Nanobody substitutions against an Enterobacteriaceae cytoplasmic protein

The target is a cytoplasmic protein from Enterobacteriaceae: MIMNFLKAYNDFKESLNGTDSYVVLERNMTLLINEDQRNAAIYFTIRRFAHTYVLLYADQAVTTEFADDVKYEMQQYLNITLQVVNNEYSPERSWVALNKIIIDYEHSKKIF

Starting nanobody, numbered sequentially along the chain: EVQLVESGGGLVQPGGSLRLSCAASEFRFDFYIMHWVRQAPGKGLEWIGRIFVDGSIEYAPSLKSLVTISRDNSKNTLYLQMNSLRAEDTATYYCVRSDFTSYGGPVFHWGQGTTVTVSS

Folding the sequences together gives this model.
């Protein structure tokens, strides 16, 4: 199957809040870096965040509240990325979306 | 469910000014492009402009010098400042957030609108 961002977006949105969801997201971002190179930087950034969550919390017990909060935050990064992929940002404005994701992650109280 | 509630409409004299507000809830307002759209009585929809997450703005060319869009992400509120109002600015003004279905088609979330009447 050719991966597109909408499929990756829906797969994560419909998934549970465990680390398996982030492993899948990481894999899908890896495919998208090659298949949608114009947006590679944003996919790479999302992949790094997903990878960090897997690294820190694979086989760890976390509270449901924490897991839900992290998934909600990742979902926001995917929401703005969907706007970029669907051309709601002009090409010269796509860095605005990337910067928003990075700045929000930097200021997040969550560890991932 | 997305909620958008416009306010600040009313009767204003030609040449006057008015500031409309849109209170947003049930989503991360700071992550979305937001739009203003208006509809004059008996007319089609007219796009006014949009504001990006960093506060940068795109206006309809015909309205660029007449309106100012702004946002306050700490208050989850979108604003439309209108100056030098004319009779043709009489309309219902809507705050809009775009979204996408699970099949990728666009869907739009609209407020109820707030009505501006410019009349002497």
């Amino acid at each position: 199957m050719i991966m597109n961002f909408l499929k990756a977006y829906n797969d994560f949105k419909e998934s549970l809040n465990g680390t398996d969801s982030y492993v899948v997201l990481e894999r899908n971002m890896t495919l998208l870096i090659n298949e949608d190179q114009r947006n590679a930087a944003i996919y790479f950034t999302i992949r790094r965040f997903a990878h960090t969550y897997v690294l820190l919390y694979a086989d760890q017990a976390v509270t449901t509240e924490f897991a839900d909060d992290v998934k909600y935050e990742m979902q926001q990064y995917l929401n703005i990325t969907l706007q970029v992929v669907n051309n709601e940002y002009s090409p010269e404005r796509s860095w605005v979306a990337l910067n928003k994701i990075i700045i929000d992650y930097e200021h997040s109280k969550k560890i991932f | 469910e997305v909620q958008l509630v416009e306010s600040g409409g009313g009767l204003v004299q030609p040449g006057g000014s008015l500031r409309l507000s849109c209170a947003a809830s049930e989503f991360r307002f700071d992550f979305y492009i937001m739009h203003w759209v208006r509809q004059a009585p008996g007319k089609g929809l007219e796009w006014i402009g949009r504001i990006f997450v960093d506060g940068s703005i795109e206006y309809a060319p015909s309205l660029k010098s007449l309106v100012t869009i702004s946002r306050d992400n700490s208050k989850n509120t979108l604003y439309l400042q209108m100056n030098s109002l004319r009779a043709e600015d009489t309309a219902t003004y809507y705050c809009v957030r775009s979204d996408f279905t699970s099949y990728g088609g666009p869907v739009f979330h609209w407020g109820q609108g707030t009505t501006v009447t410019v009349s002497s």

All structures and binding effects described here come from computation, and none has been measured.

1. Q: What does F31Y, in the binder's CDR1, do to the starting design? A: The predicted effect is positive. Binder Phe31 lies against the target's Gln76, Tyr77, Ile80, Lys100 and Asp104, all in helices. Tyrosine keeps these contacts and adds a hydrogen bond to Asp104. The gain probably comes from giving that carboxylate a partner while leaving the ring's packing intact. This mutant becomes the reference, the best design so far, on which new substitutions are made and against which they are judged.

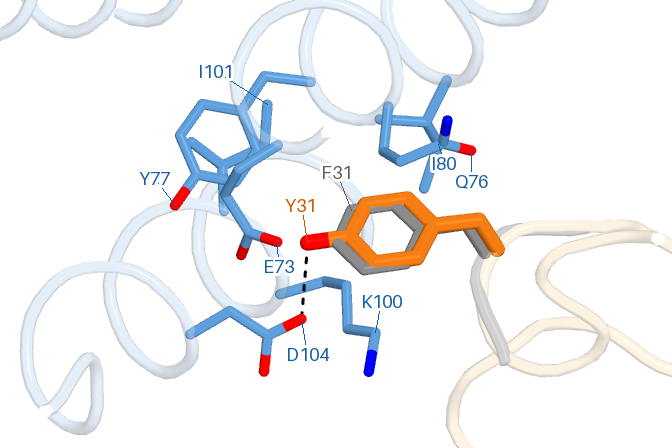
F31Y, with the old side chain in gray, the new one in orange, and target residues including Gln76, Tyr77, Ile80, Lys100 and Asp104 in blue. Here and below, any dashes link polar atoms that lie close in one sampled model; the text counts only contacts that most of the models share.

2. Q: How does the reference respond to F52D in CDR2? A: The predicted effect is strongly negative. Binder Phe52 rests against Tyr89 and Arg93, both loop residues of the target, and with aspartate there the nanobody cannot be placed reliably. An acid might seem a natural partner for arginine, but this spot appears to need the broad surface of a ring, which a short, charged side chain cannot supply. Phe52 stays.

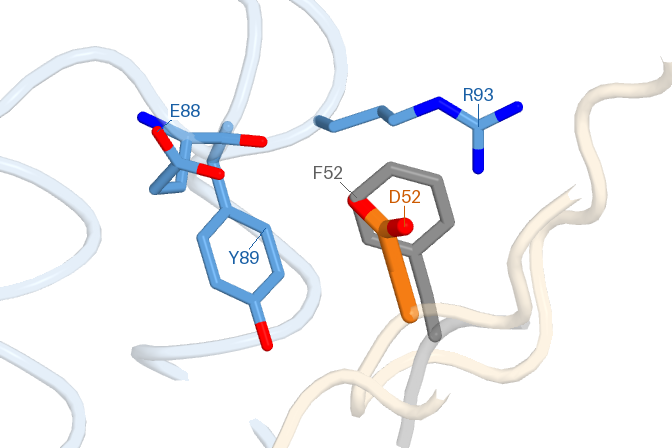
F52D laid onto the reference pose, beside target Glu88, Tyr89 and Arg93.

3. Q: What happens when S56K in CDR2 is combined with F100Y and T101S in CDR3? A: Together they have a positive predicted effect. Binder Ser56 hydrogen-bonds to target Arg93, whereas Lys56 lies against that residue. Binder Tyr100 keeps the contacts of Phe100 with target Leu82, Asn86 and Glu88, gives up Gln83, and adds a hydrogen bond to Glu88. Binder residue 101 only grazes target Leu6, before and after. Elsewhere, binder Asp54 gains a salt bridge to target Arg93, and target Gln83 picks up a backbone hydrogen bond with binder Tyr31 and a contact with binder Ile33. The binder's Arg28, Ile33 and Phe52 lose their links to the target's Glu73, Tyr89 and Arg93, respectively. This mutant alone cannot show which substitution matters, and all three pass into the new reference.

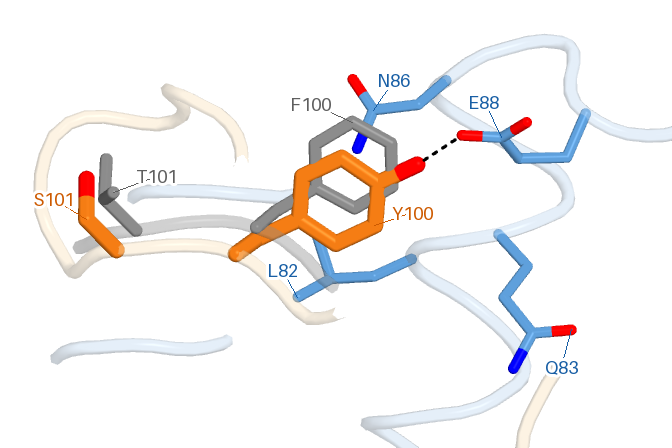
F100Y and T101S, with target Leu82, Gln83, Asn86 and Glu88.

4. Q: What follows from D54L in CDR2? A: A large negative effect is predicted. Binder Asp54 forms a salt bridge with target Arg93 and touches target Val96, while the leucine mutant has no dependable binding geometry. Leucine could in principle suit a valine neighbor, but it cannot pair with arginine, so the charge is probably what counts here. The reference keeps Asp54.

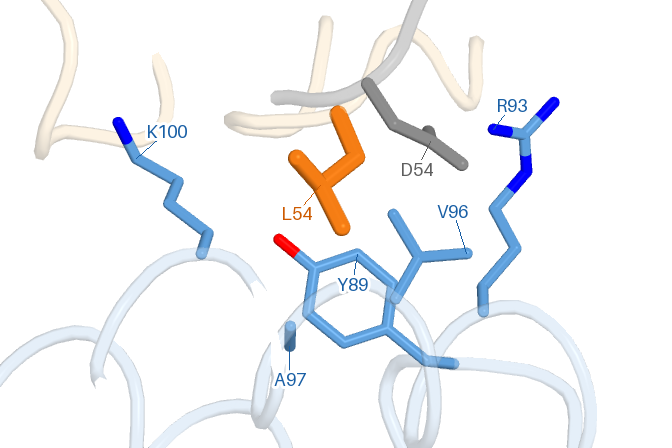
D54L among target Tyr89, Arg93, Val96, Ala97 and Lys100.

5. Q: What does K56S, a return to the starting residue, do? A: Its predicted effect is negative, and by a wide margin. Serine swaps the lysine's packing against target Arg93 for a hydrogen bond. Arg93 also changes partners, losing its salt bridge with binder Asp54, forming one with binder Glu58 and touching binder Phe52. Because only one residue changes, this mutant shows that Lys56 matters in the current reference, even beside another positive charge. Its long hydrocarbon stem plausibly gives the arginine a surface to lie along. Lys56 is retained.

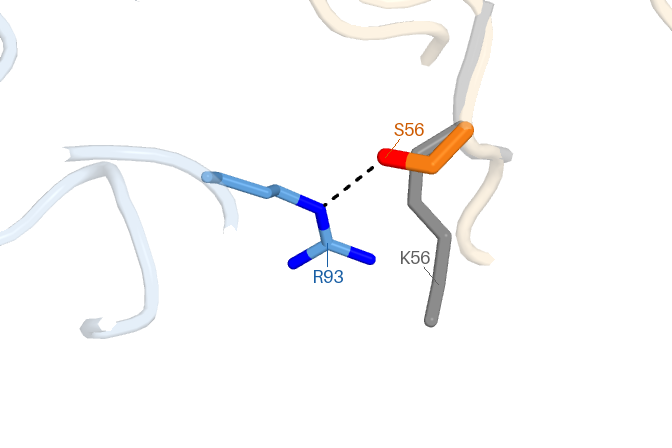
K56S next to target Arg93.

6. Q: How does D30Y in CDR1 fare? A: The predicted effect is sharply negative. Binder Asp30 makes a salt bridge with target Lys100 but sits near the like charge of target Asp104. Tyrosine removes that repulsion, touching Asp104 and hydrogen-bonding to it, at the cost of the salt bridge. Farther off, target Glu88 loses its contact with binder Ile33 and its salt bridge with binder Arg50, although binder Arg28 regains target Glu73. The lost interactions seem to be worth more than the new ones, and Asp30 remains.

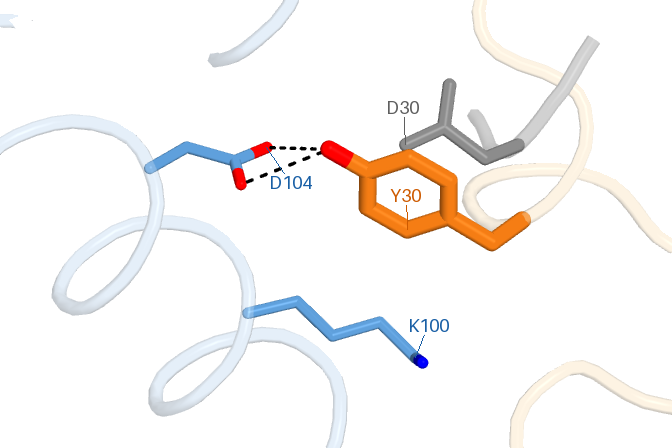
D30Y with target Lys100 and Asp104.

7. Q: What comes of making D30F in CDR1 along with S101N and Y103I in CDR3? A: The combination has a strongly negative predicted effect. In the reference, binder Asp30 pairs with target Lys100, while binder Ser101 and Tyr103 only brush target Leu6. The mutant yields no trustworthy complex for comparison. Losing Asp30 is a reasonable suspect given D30Y, but the three substitutions cannot be separated here. None is carried forward.

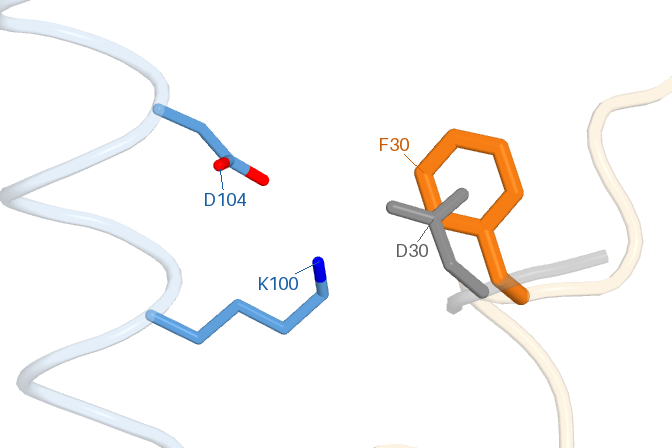
D30F near target Lys100 and Asp104.

8. Q: What is the result of Y31E, D54M and Y100K, one in each CDR? A: The predicted effect is heavily negative. The model finds no convincing placement, so only the old contacts can be read. The binder gives up the Tyr31 ring beside target Ile80, the Asp54 charge opposite target Arg93, and the Tyr100 ring against target Leu82, Asn86 and Glu88. Glutamate at binder position 31 could also repel target Asp104. Any of these changes might contribute, and the reference stands.

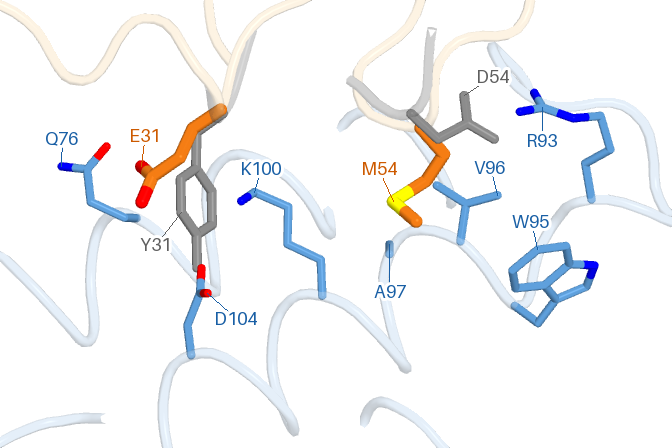
Y31E and D54M laid onto the reference pose, with target residues including Gln76, Arg93, Val96, Lys100 and Asp104.

9. Q: What does S102G in CDR3 change? A: It has a large negative predicted effect. Binder Ser102 makes a backbone hydrogen bond with target Asn10, and with glycine the nanobody's position becomes uncertain. The contacts do not explain this, since glycine could form the same bond. One possibility is that its flexibility loosens the loop that presents the backbone. Ser102 is kept.

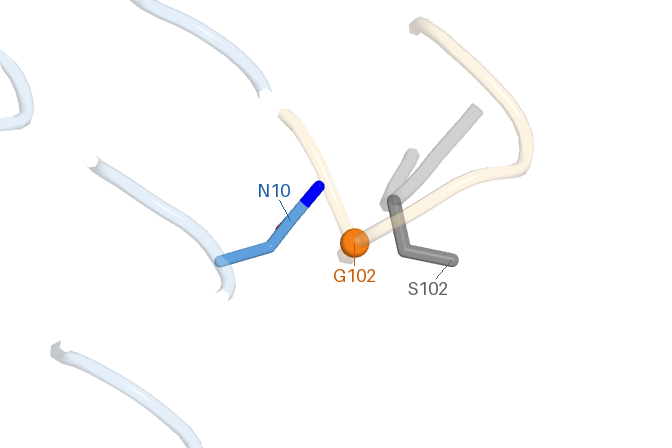
S102G beside target Asn10.

10. Q: How does R28L in CDR1 compare with the reference? A: The effect is predicted to be strongly negative. Binder Arg28 leans on target Gln76 and forms a salt bridge with target Asp104, despite the like charge of target Lys100 nearby. The leucine mutant settles into no reliable pose. Arginine's reach and its pairing with the acid likely outweigh the repulsion, and Arg28 stays in place.

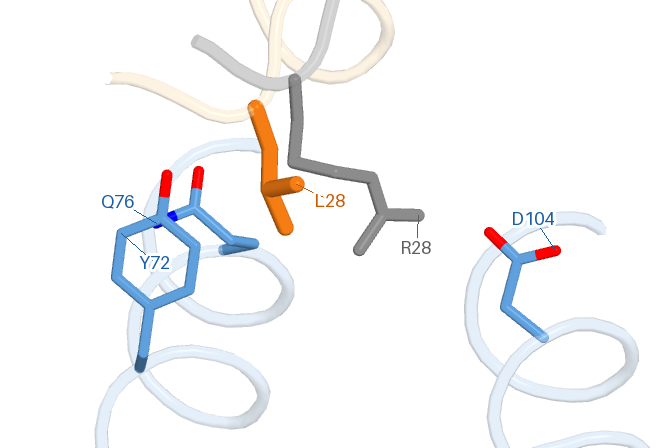
R28L with target Tyr72, Gln76 and Asp104.

11. Q: What happens when Y31H exchanges one aromatic ring for another? A: The predicted effect is negative and large. Binder Tyr31 nestles among target Gln76, Tyr77, Ile80, Lys100 and Asp104 and hydrogen-bonds to the last of these, whereas histidine leaves the complex poorly defined. Histidine can form hydrogen bonds too, but it is smaller and more polar. Since phenylalanine also fits here, a large, mostly nonpolar ring appears to be the main requirement, with the hydroxyl a bonus. The reference retains Tyr31.

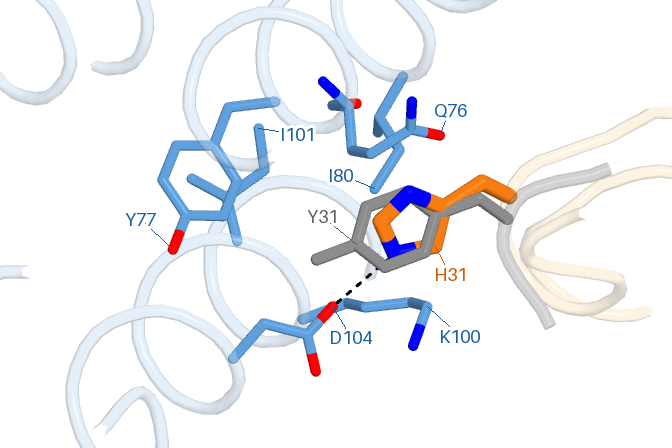
Y31H amid target Gln76, Tyr77, Ile80, Lys100, Ile101 and Asp104.

12. Q: What does S102W do in CDR3? A: This substitution carries a strongly negative predicted effect. The backbone hydrogen bond to target Asn10 survives, but contacts shift elsewhere. Target Asn79 trades its hydrogen bond with binder Tyr32 for a backbone one with binder Tyr31. Binder Asp54 moves from target Val96 to Tyr89, and binder Tyr100 no longer rests against target Glu88. The bulky indole may be nudging the whole nanobody out of its seat. Serine remains in the reference.

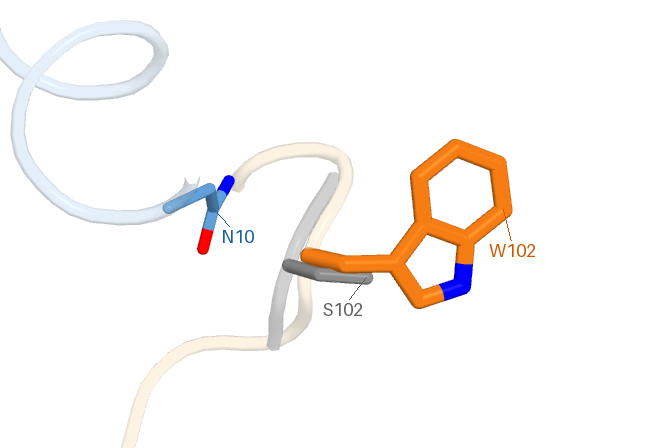
S102W beside target Asn10.

13. Q: How does the design respond to Y103T in CDR3? A: A positive effect is predicted. Both side chains make only glancing contact with target Leu6, so the local contacts offer no explanation. Elsewhere, binder Arg28 gains a salt bridge with target Glu73, and binder Ile33 exchanges target Gln83 for Tyr89. A smaller residue may let the nanobody settle a little differently. This mutant becomes the reference.

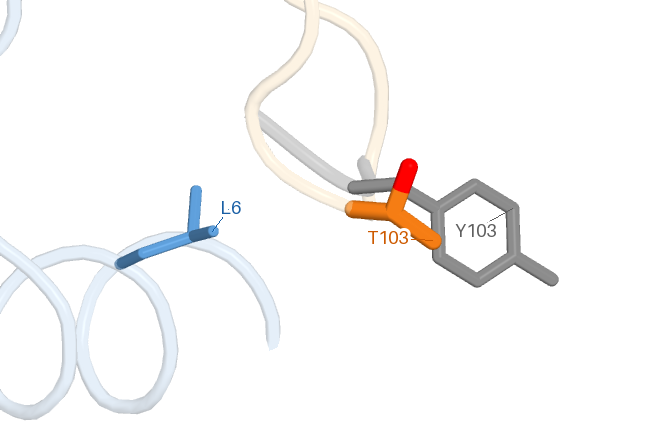
Y103T near target Leu6.

14. Q: What is the outcome of I33S in CDR1? A: The predicted effect is steeply negative. Binder Ile33 sits against target Glu88 and Tyr89. Serine replaces that packing with a hydrogen bond to Glu88, and binder Phe52 also loses contact with Tyr89. The isoleucine and phenylalanine probably form a shared nonpolar surface for the target's ring, and the new polar bond does not appear to make up for it. Ile33 is kept.

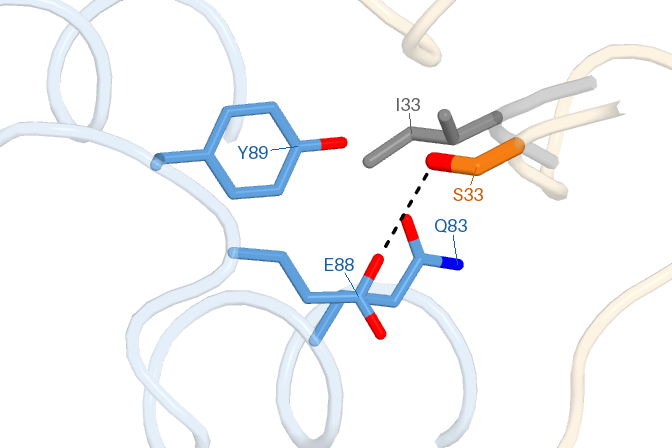
I33S with target Gln83, Glu88 and Tyr89.

15. Q: What results from K56G in CDR2? A: The mutant shows a large negative predicted effect. Binder Lys56 lies along target Arg93, which glycine hardly reaches. The binder's Phe52 and Asp54 come to rest against Arg93, apparently without compensating. Together with K56S, this suggests that position 56 needs a side chain long enough to flank the arginine. The reference is unchanged.

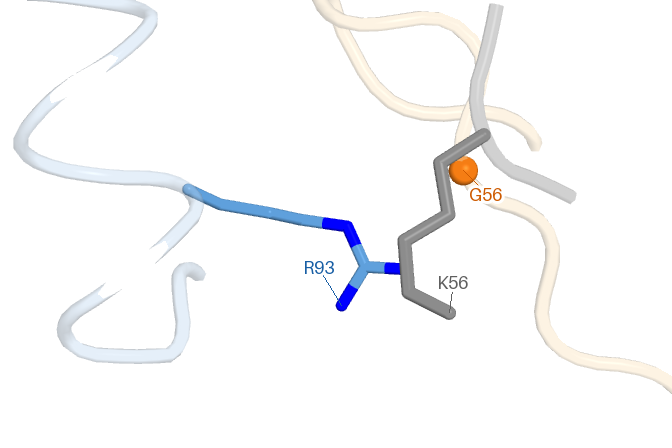
K56G next to target Arg93.

16. Q: How does S102A in CDR3 fare? A: The predicted effect is about neutral. Alanine keeps the backbone hydrogen bond to target Asn10, so the serine hydroxyl seems dispensable. Set beside glycine and tryptophan, it suggests that this position suits a small side chain that restrains the backbone without crowding it. With no clear gain, the reference keeps Ser102.

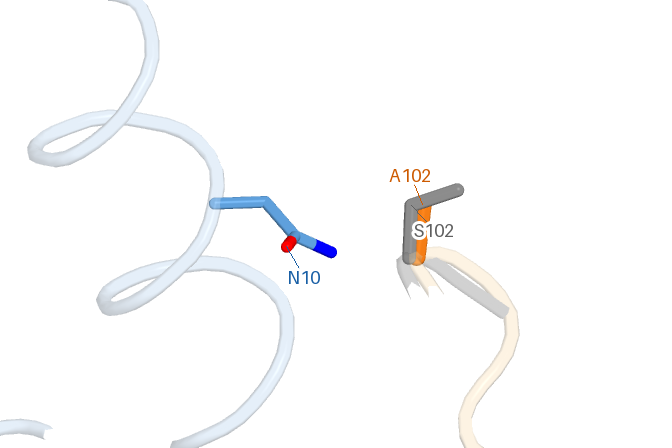
S102A beside target Asn10.

The best design overall is mutant 13, which carries F31Y, S56K, F100Y, T101S and Y103T. Relative to the start, their combined predicted effect is strongly positive, and the interface is modelled with confidence.

Its sequence is: EVQLVESGGGLVQPGGSLRLSCAASEFRFDYYIMHWVRQAPGKGLEWIGRIFVDGKIEYAPSLKSLVTISRDNSKNTLYLQMNSLRAEDTATYYCVRSDYSSTGGPVFHWGQGTTVTVSS

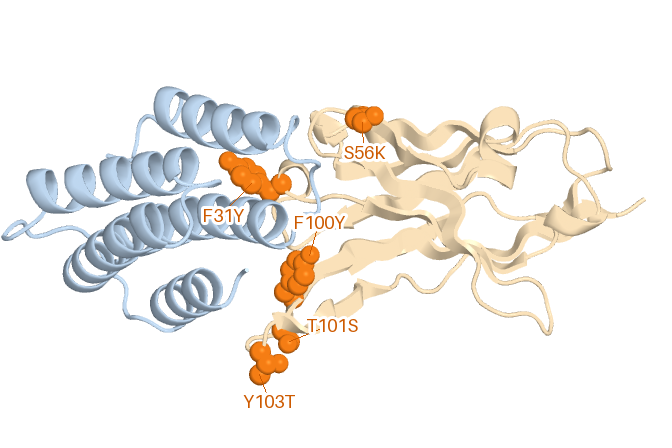
The whole final complex, with the target in pale blue, the binder in pale orange, and the side chains that differ from the start as orange spheres.

Against this target, the predictions favor a binder that combines aromatic packing with well-placed charges. In CDR1, position 31 calls for a large ring, preferably tyrosine, to lie against the target's helices and hydrogen-bond to its Asp104. Nearby, binder Arg28 pairs with target Glu73 and Asp104, and binder Asp30 with target Lys100. On the target's loop, Tyr89 is best met by the binder's nonpolar Ile33 and Phe52, and target Arg93 by an acid at binder position 54 and a long side chain such as lysine at 56. The binder's Arg50 and Tyr100 engage target Glu88, though neither is tested alone. In CDR3, the predictions favor serine or alanine at 102 and threonine over tyrosine at 103. They disfavor replacing the salt-bridging residues at 28, 30 and 54 with hydrophobic or aromatic ones, trading packed side chains for smaller polar ones, and placing glycine at 56 or 102 or tryptophan at 102.